Editing a minibinder against a Pseudoxanthomonas tail terminator

The target is the tail terminator from Pseudoxanthomonas.

Target sequence: MASPRTVLLQAVEACLARIQVADGYRTDVGSDVTLEPAPALASEKPIGLLTVVWLRQERPVDSAVLRTHRLTTFRVVAKIPADMDEAQERVDALVSDIERALDGQQAEFPPRYSAPVYQFAEPLAAEPEAGYVGAAVTFTSNIPKQ

Starting binder sequence: SSNFDPSPFFGDEVKLYIEIEVDYSDFGVPDDDDSIDKFFEYIESEIDKNLPNVPWLIFEISKKVLGTFVKEKDLEDVVKLLKKLGLRIIGV

Folding the sequences together gives this model.
Amino acid sequence: MASPRTVLLQAVEACLARIQVADGYRTDVGSDVTLEPAPALASEKPIGLLTVVWLRQERPVDSAVLRTHRLTTFRVVAKIPADMDEAQERVDALVSDIERALDGQQAEFPPRYSAPVYQFAEPLAAEPEAGYVGAAVTFTSNIPKQ
Amino acid sequence: SSNFDPSPFFGDEVKLYIEIEVDYSDFGVPDDDDSIDKFFEYIESEIDKNLPNVPWLIFEISKKVLGTFVKEKDLEDVVKLLKKLGLRIIGV
């Protein structure tokens, strides 16, 4: 039986997998989503790569769900090869697609899981030798504590 | 509480509010936070078991009054389960 944290990440992965141009998104990055927290990013992923990690759990802000839920922060990290043409525009498209796929998408999640709430997006640190550029998009969700 | 916004759990669908009066001693639950937390865990487990696909969120208004939101189509099933669990509905 998977933990609520694992169920959350699996639901997020499924939502992100729907990111396809055929479905009205700007990119097809939904084909390259993983739950591995630090995947070996090779430059063979020309569309980009998304990974999903949870960062922390804490007490819910609203006392109404304090006994039953944990406020869970998770992050979608998007990376593309650094040498791609129009890299900044491509990263922007990924961030937009991630936000659209997740923010407020209540129907895509199991009962008693709250829809992810967008918090912020930020560029990944500039590391010229890393071979990639990208961004991280951070969300929160109240999920069952058990 | 009247300030609690259930929308992140239910979306924009119309939902009904149910008030429940609870006396934890009727369930053999001591009046401490850990015991009450375990009681809530039990209630949520029963929801998972009996109504696995019904959106249902139980929350604490006060120590004696709980609330829940349900869609109108689910009202009968949720009320039946609440009664089976011994919870007293005092308002809909």

All the structures and binding effects described here are predicted by computation, and none has been measured in a laboratory.

1. We begin with E60Y, in the binder's second strand. The glutamate lies against target R67 and forms a salt bridge with it, while its backbone hydrogen-bonds to the backbone of target A64. The edit is predicted to destabilize the complex. The mutant cannot be placed reliably on the target, so we have no new contacts to inspect, but losing a negative charge beside an arginine is a plausible cause. The starting sequence remains our working design.

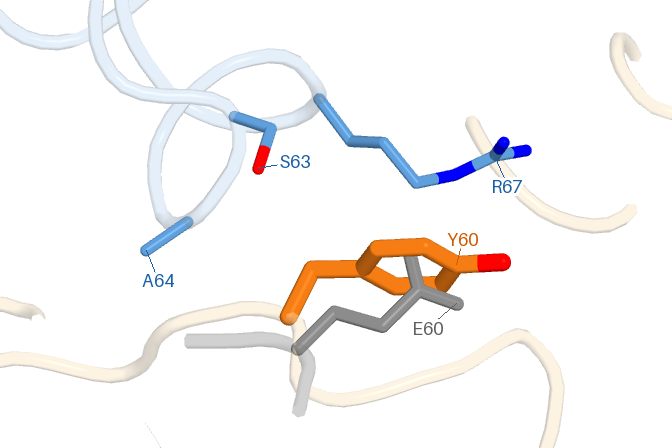
Binder edit E60Y near target S63, A64 and R67, with the old side chain in gray, the new one in orange and target residues in blue. Each close-up shows one of several predicted models, with close polar atoms joined by dashes; the description keeps to bonds found in a majority of the models.

2. Next comes G11K+D33V+I36V. Binder G11, in a loop, grazes target Q106. In the first helix, D33 meets target R67 through a salt bridge and a backbone hydrogen bond, and I36 rests against the same arginine. The calculation disfavors this mutant and finds no dependable binding arrangement. Taking both charge and bulk away from R67 may be responsible, though we cannot separate the three edits. None is kept.

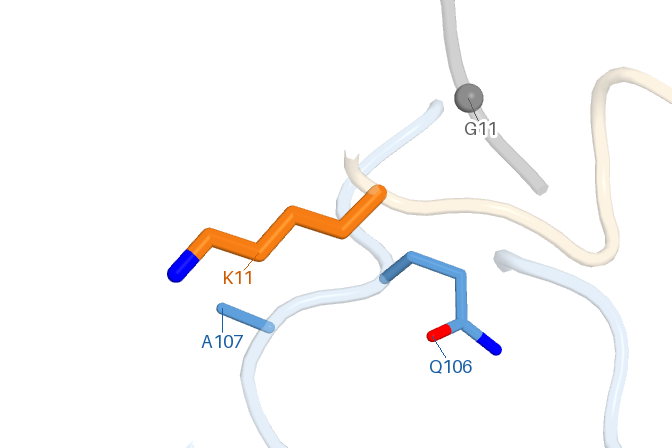
Binder edit G11K beside target Q106 and A107.

3. P52K replaces a binder loop proline that only brushes target P111. Expected affinity is essentially unchanged. The lysine makes no lasting contact with the target, which suggests that this position lies too far out to matter much. The working design keeps its proline.

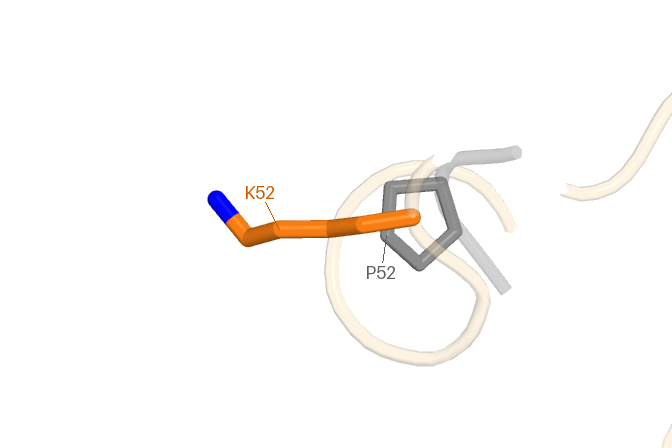
Binder edit P52K, with no target residue near enough to be drawn.

4. Two residues along the same loop, V54S changes a valine that also has only glancing contact with target P111. This edit is predicted to stabilize the complex. Serine touches P111 just as lightly, and the model loses both the salt bridge from binder D48 to target R112 and the backbone bond from binder E60 to target A64. The contacts therefore do not explain the gain, although a small polar residue may suit the loop itself. V54S enters the working design.

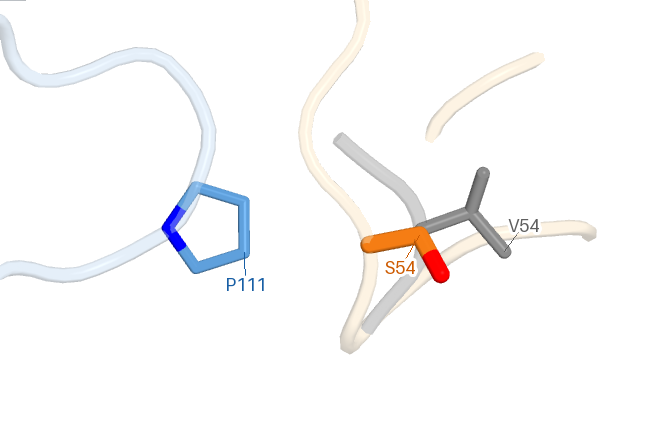
Binder edit V54S next to target P111.

5. E60D keeps the charge at binder position 60 and shortens the side chain by one methylene. In the working design, the glutamate runs alongside target R67 and pairs with its charge. Affinity is expected to fall sharply, and the mutant's position on the target becomes uncertain. Negative charge alone is apparently not enough, perhaps because aspartate lacks the reach or sits less comfortably in a strand. We keep E60.

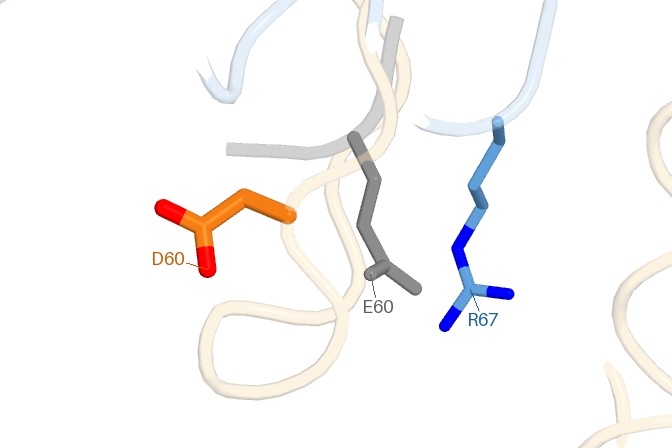
Binder edit E60D near target R67, with the mutant overlaid on the earlier design's pose.

6. Now consider F9L+E44P+W56Y. Binder F9 extends from a loop to target H69, R112, Y113 and S114, and makes a backbone hydrogen bond to target Q106. E44, in the first helix, contacts target T68 and forms a salt bridge with R112, which W56 also leans on from the second strand. The calculation strongly disfavors the combination and yields no trustworthy model of the complex. Leucine may fill the site of F9 poorly, and proline tends to disrupt a helix, but no one edit can be blamed. All are discarded.

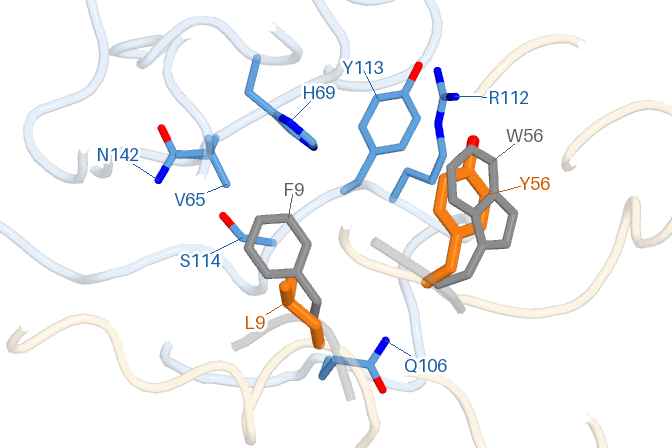
Binder edits F9L and W56Y near target H69, R112, Y113 and S114, with the mutant overlaid on the earlier design's pose.

7. In P8M+F9L+E44R, the same phenylalanine and glutamate change, along with binder P8, a loop residue whose backbone bonds to that of target A115. The predicted destabilization is large, and again the binder has no well-defined placement. Methionine could loosen the loop, and an arginine at 44 could repel target R112. F9L is shared with the previous mutant, which makes it a suspect without isolating it. The working design stays as it is.

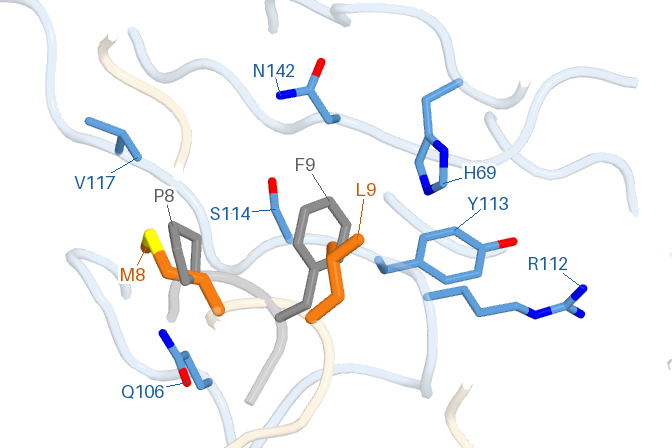
Binder edits F9L and P8M with target H69, Q106, R112, Y113, S114 and V117.

8. W56F puts a smaller aromatic ring where the binder's tryptophan lies against target R112. The calculation rates the two about equally. F56 makes a backbone hydrogen bond to R112, and its neighbors adjust: binder D48 takes over the R112 salt bridge from E44, which now rests against that arginine, and binder P55 settles onto target P111. These exchanges seem to balance out, so the larger ring appears dispensable. For now, W56 stays.

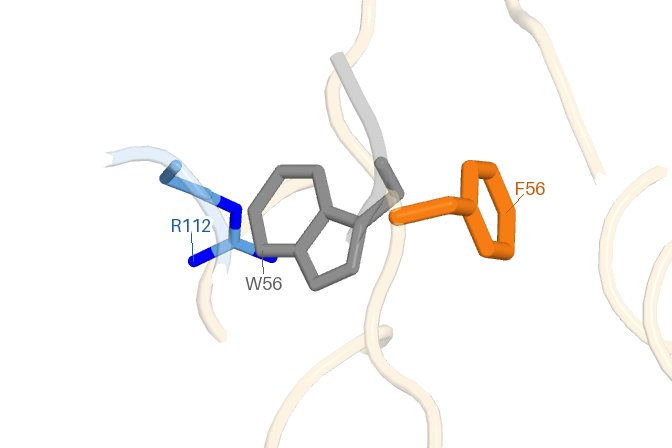
Binder edit W56F beside target R112.

9. I58V trims a methyl group from a second-strand residue that only skims target T68. The predicted stability of the complex hardly moves. Valine's contact is just as faint, while binder E60 regains its backbone bond to target A64 and binder E41 loses a salt bridge to target K145. Both side chains are branched and suit a strand, which may be why either serves. The edit is not carried forward.

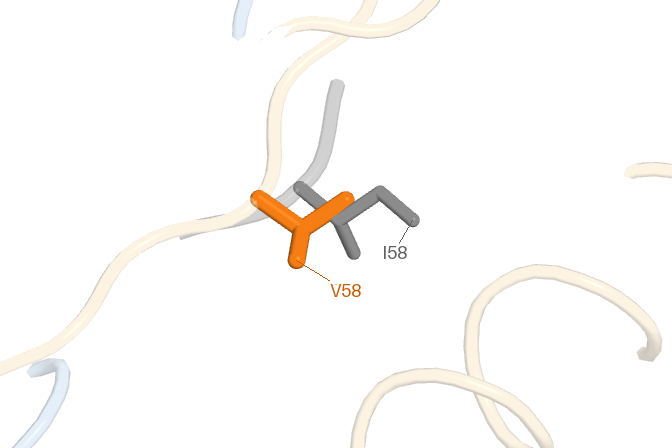
Binder edit I58V, which has no target residue close enough to show.

10. F9T changes only the binder's loop phenylalanine, which sits among target H69, R112, Y113 and S114. This mutant is expected to reduce affinity greatly, and no convincing complex emerges. Here we can assign the effect to position 9. A small polar side chain probably cannot cover the surface that the ring does, a reading that also fits both mutants containing F9L. We leave F9 in place.

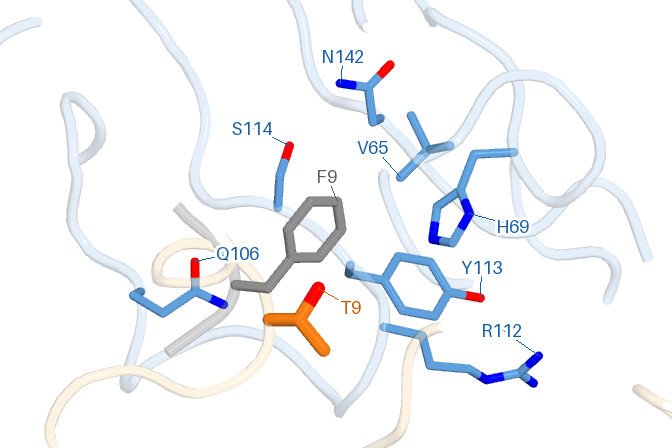
Binder edit F9T amid target V65, H69, Q106, R112, Y113, S114 and N142.

11. With F59I we return to the binder's second strand, where the phenylalanine lies against target A64. The calculation strongly favors the edit. Isoleucine keeps that contact, binder E60 recovers its backbone bond to A64, and binder W56 gains contact with target P111. Meanwhile, binder E41 loses its salt bridge to target K145, and E44 its contact with target T68. A compact, branched side chain may let the strand sit better against the target's loop. The recovered bond is unlikely to be the whole reason, since it also appeared with I58V, to no benefit. F59I joins the working design.

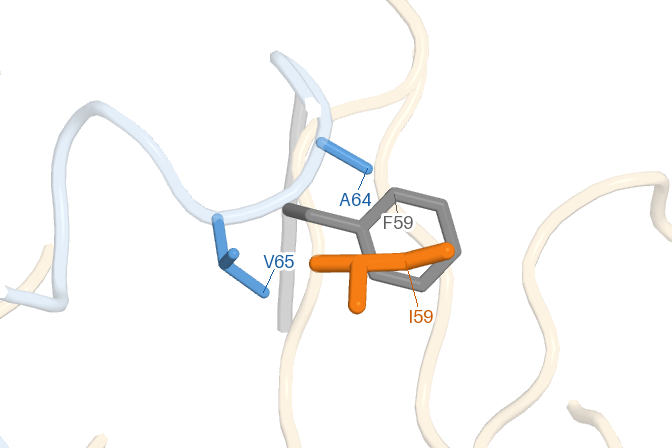
Binder edit F59I beside target A64 and V65.

12. The next mutant is F9Y+P55N+W56F. Binder F9 currently contacts target H69, R112, Y113, S114 and N142. In the second strand, P55 grazes target P111, and W56 lies against both P111 and R112. Together, these edits are expected to enhance affinity. Tyrosine preserves the ring's contacts and adds a hydrogen bond to N142, N55 sits more closely against P111, and F56 stays on R112. The salt bridge to R112 passes from binder E44 to D48, and binder D37 gains close contact with target R67. The tyrosine hydroxyl is an appealing explanation, and W56F was neutral in an earlier background, but neither F9Y nor P55N is tested alone. We carry all three forward.

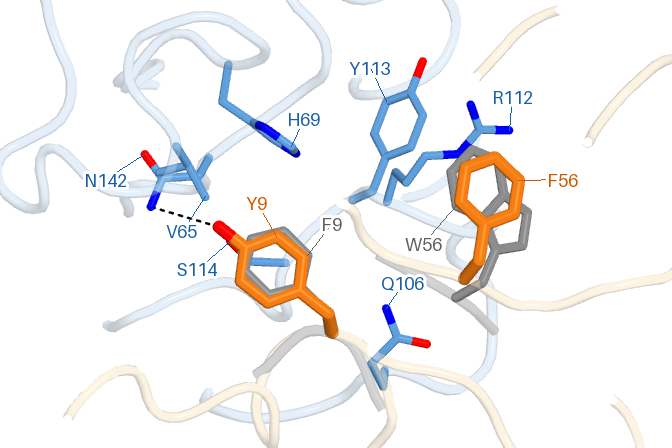
Binder edits F9Y and W56F with target residues including H69, R112, Y113, S114 and N142.

13. L57Y enlarges a second-strand leucine that, in the working design, lightly touches target H69 and R112. It is predicted to destabilize the complex severely, and the model cannot settle on how the two proteins meet. Binder Y9 contacts those same target residues, so another large ring may crowd the site or disturb the binder's own fold. L57 is retained.

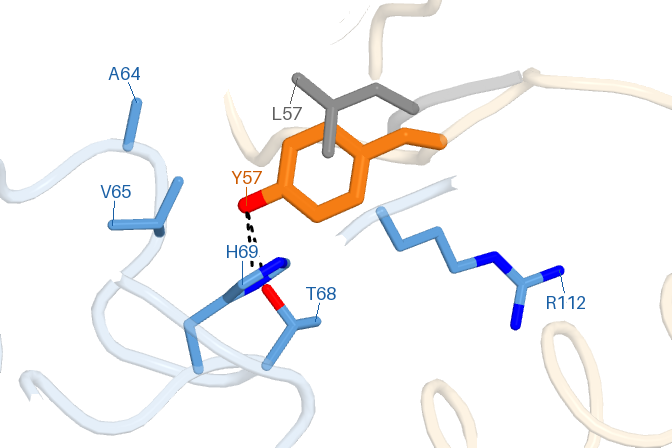
Binder edit L57Y near target A64, V65, T68, H69 and R112.

14. I59F restores the original phenylalanine in place of the binder isoleucine that rests on target A64. The calculation disfavors this reversal by a wide margin. The ring still contacts A64, but binder E60 loses its backbone bond to that residue and binder Y9 loses contact with target H69. Binder E41 does gain contact with target K145. The preference for isoleucine thus holds in two backgrounds, supporting the idea that a ring here keeps the strand from seating well. We stay with I59.

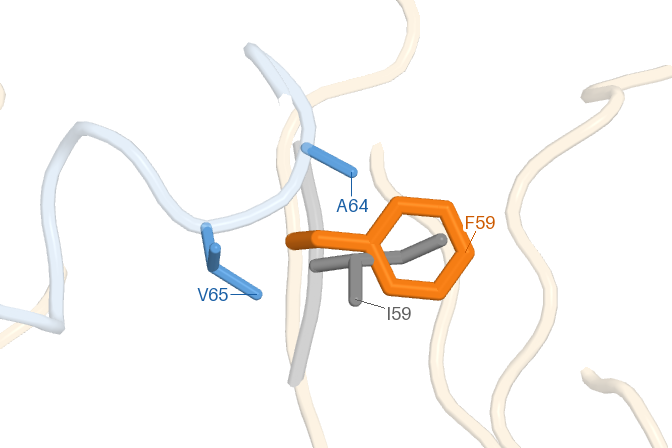
Binder edit I59F next to target A64 and V65.

15. F4N+I36Y+E60Q alters three binder residues facing one target loop. F4, near the binder's amino terminus, covers target D62, A64 and V65. I36 and E60 both flank target R67, and E60 also supplies its salt bridge and its backbone bond to A64. A large drop in affinity is predicted, with no reliable structure for the complex. Lost hydrophobic contact at 4, added bulk at 36 and lost charge at 60 could each contribute. The working design takes none of them.

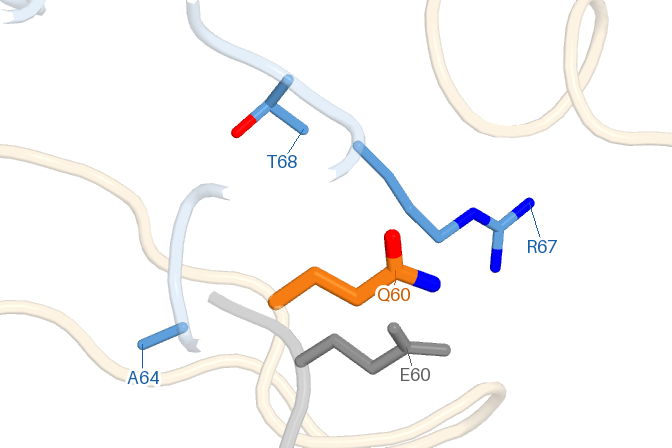
Binder edit E60Q with target A64, R67 and T68.

16. D33L+D48S+E60V replaces three of the binder's acids. D33 and E60 form salt bridges with target R67, and D48, in the first helix, forms one with target R112. This mutant is predicted to be strongly destabilizing. L33 lies against R67 without the former salt bridge or hydrogen bond, S48 scarcely reaches R112, and V60 keeps only the backbone bond to target A64. Binder I36 and D37 lose their snug contact with R67, and binder Y9 slips off target H69, although binder E44 picks up a salt bridge to R112. The arginines probably need their charged partners, but the share of each edit is unknown. All three acids stay.

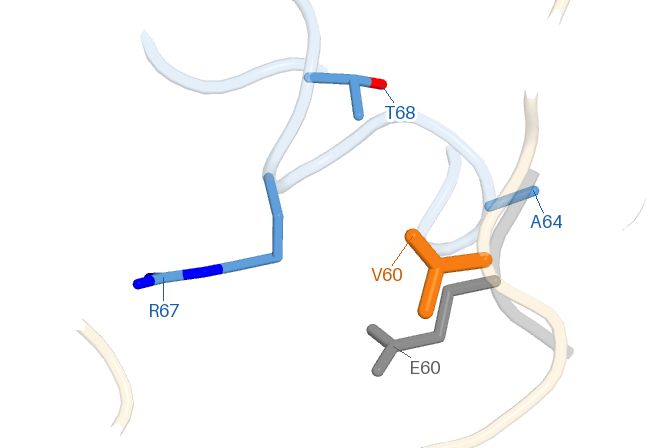
Binder edit E60V with target A64, R67 and T68.

17. E44F puts an aromatic ring on the binder's first helix, where the glutamate now rests against target T68. Expected affinity drops steeply. The phenylalanine contacts both T68 and target R112, while binder N55 loses its contact with target P111. Those changes do not readily account for so large an effect. Negative charge near R112 may help even without a steady salt bridge, which would fit the proline and arginine mutants too. We keep E44.

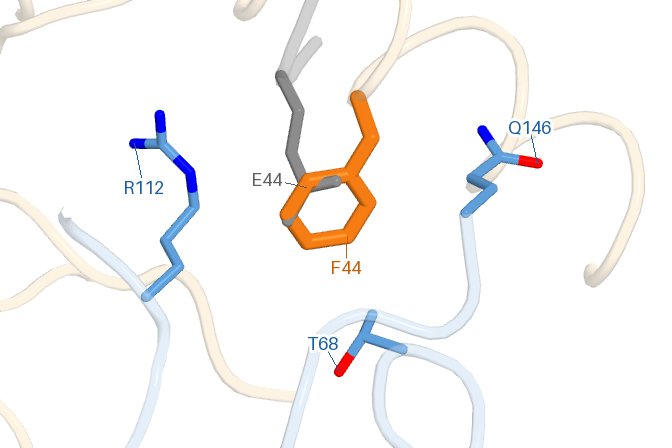
Binder edit E44F near target T68, R112 and Q146.

18. F56L exchanges the binder ring that lies on target R112 for an aliphatic side chain. The calculation comes out heavily against it. Leucine only brushes R112, and close contacts disappear between binder Y9 and target N142 and between binder D37 and target R67. A new hydrogen bond from binder N55 to the backbone of R112 does not make up for this. Since tryptophan and phenylalanine both serve here, the arginine probably prefers a flat aromatic face. F56 remains.

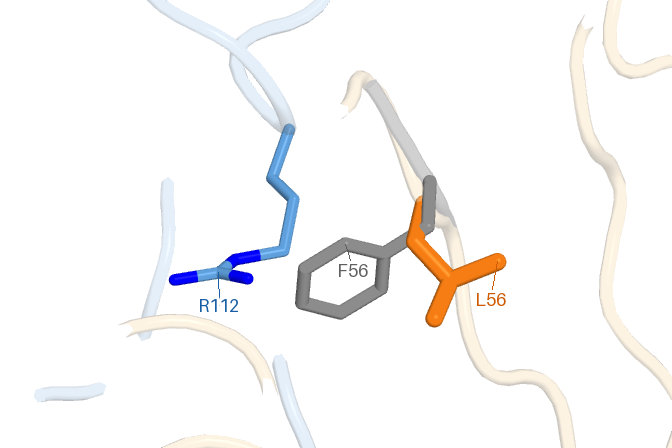
Binder edit F56L beside target R112.

19. We revisit E60Y in the current working design, where the binder's glutamate contacts target R67, forms a salt bridge with it and bonds to the backbone of target A64. The edit is predicted to destabilize the complex greatly. This time we can see the contacts: tyrosine keeps the backbone bond and lies against both A64 and R67, but the salt bridge is gone, as is binder D33's backbone hydrogen bond to R67. Together with E60D, this suggests that the position needs both the charge and the length of glutamate. E60 stays.

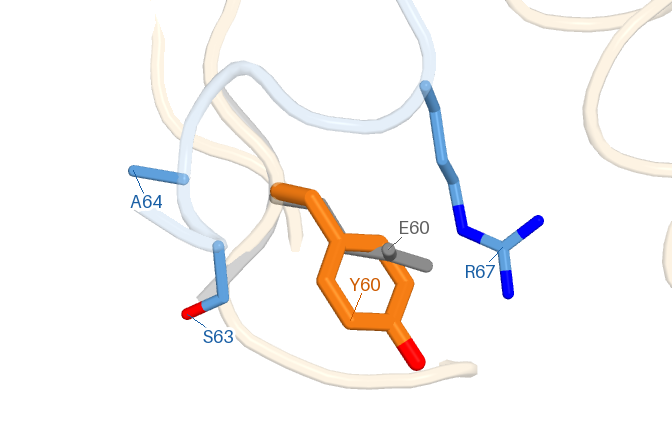
Binder edit E60Y in the later background, near target S63, A64 and R67.

The best design overall is mutant 12, which carries F9Y+V54S+P55N+W56F+F59I relative to the start. The calculation favors it strongly over the starting binder and models its interface with confidence.

Final binder sequence: SSNFDPSPYFGDEVKLYIEIEVDYSDFGVPDDDDSIDKFFEYIESEIDKNLPNSNFLIIEISKKVLGTFVKEKDLEDVVKLLKKLGLRIIGV

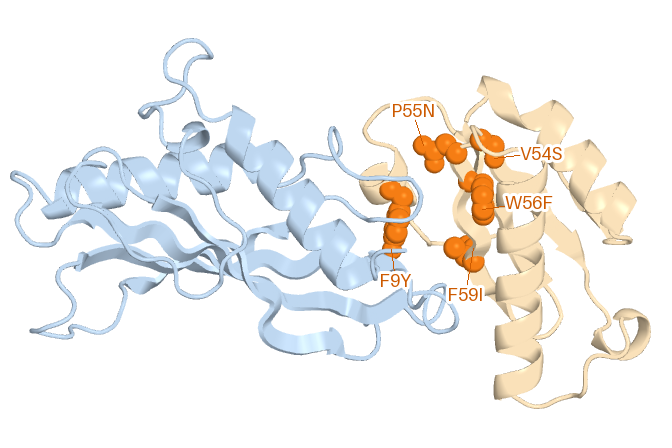
The whole final complex, with the target in pale blue, the binder in pale orange and the side chains that differ from the start as orange spheres.

So what does this target want from a binder? Around target R67, the predictions favor acids backed by hydrophobic contact: binder D33, D37 and E60 supply salt bridges, while I36 and F40 lie against the arginine. Position 60 has the clearest evidence, since both aspartate and tyrosine are disfavored as single edits. Beside target A64, the predictions favor compact isoleucine over phenylalanine at binder position 59. Binder F4 covers target D62, A64 and V65, though its importance is not tested alone.

Around target R112, they favor aromatic rings at binder positions 9 and 56. The ring at 9 spans target H69, R112, Y113, S114 and N142, and as tyrosine it can also hydrogen-bond to N142. At 56, either phenylalanine or tryptophan serves. Binder D48 and E44 provide nearby negative charge, and the backbone of binder P8 pairs with target A115. At the margin, serine is favored over valine at binder position 54 for reasons the contacts do not reveal, while 52 and 58 tolerate the edits tried.

The predictions argue against stripping acids from around the two arginines, giving up the rings at binder positions 9 and 56, and placing rings at 44, 57, 59 or 60.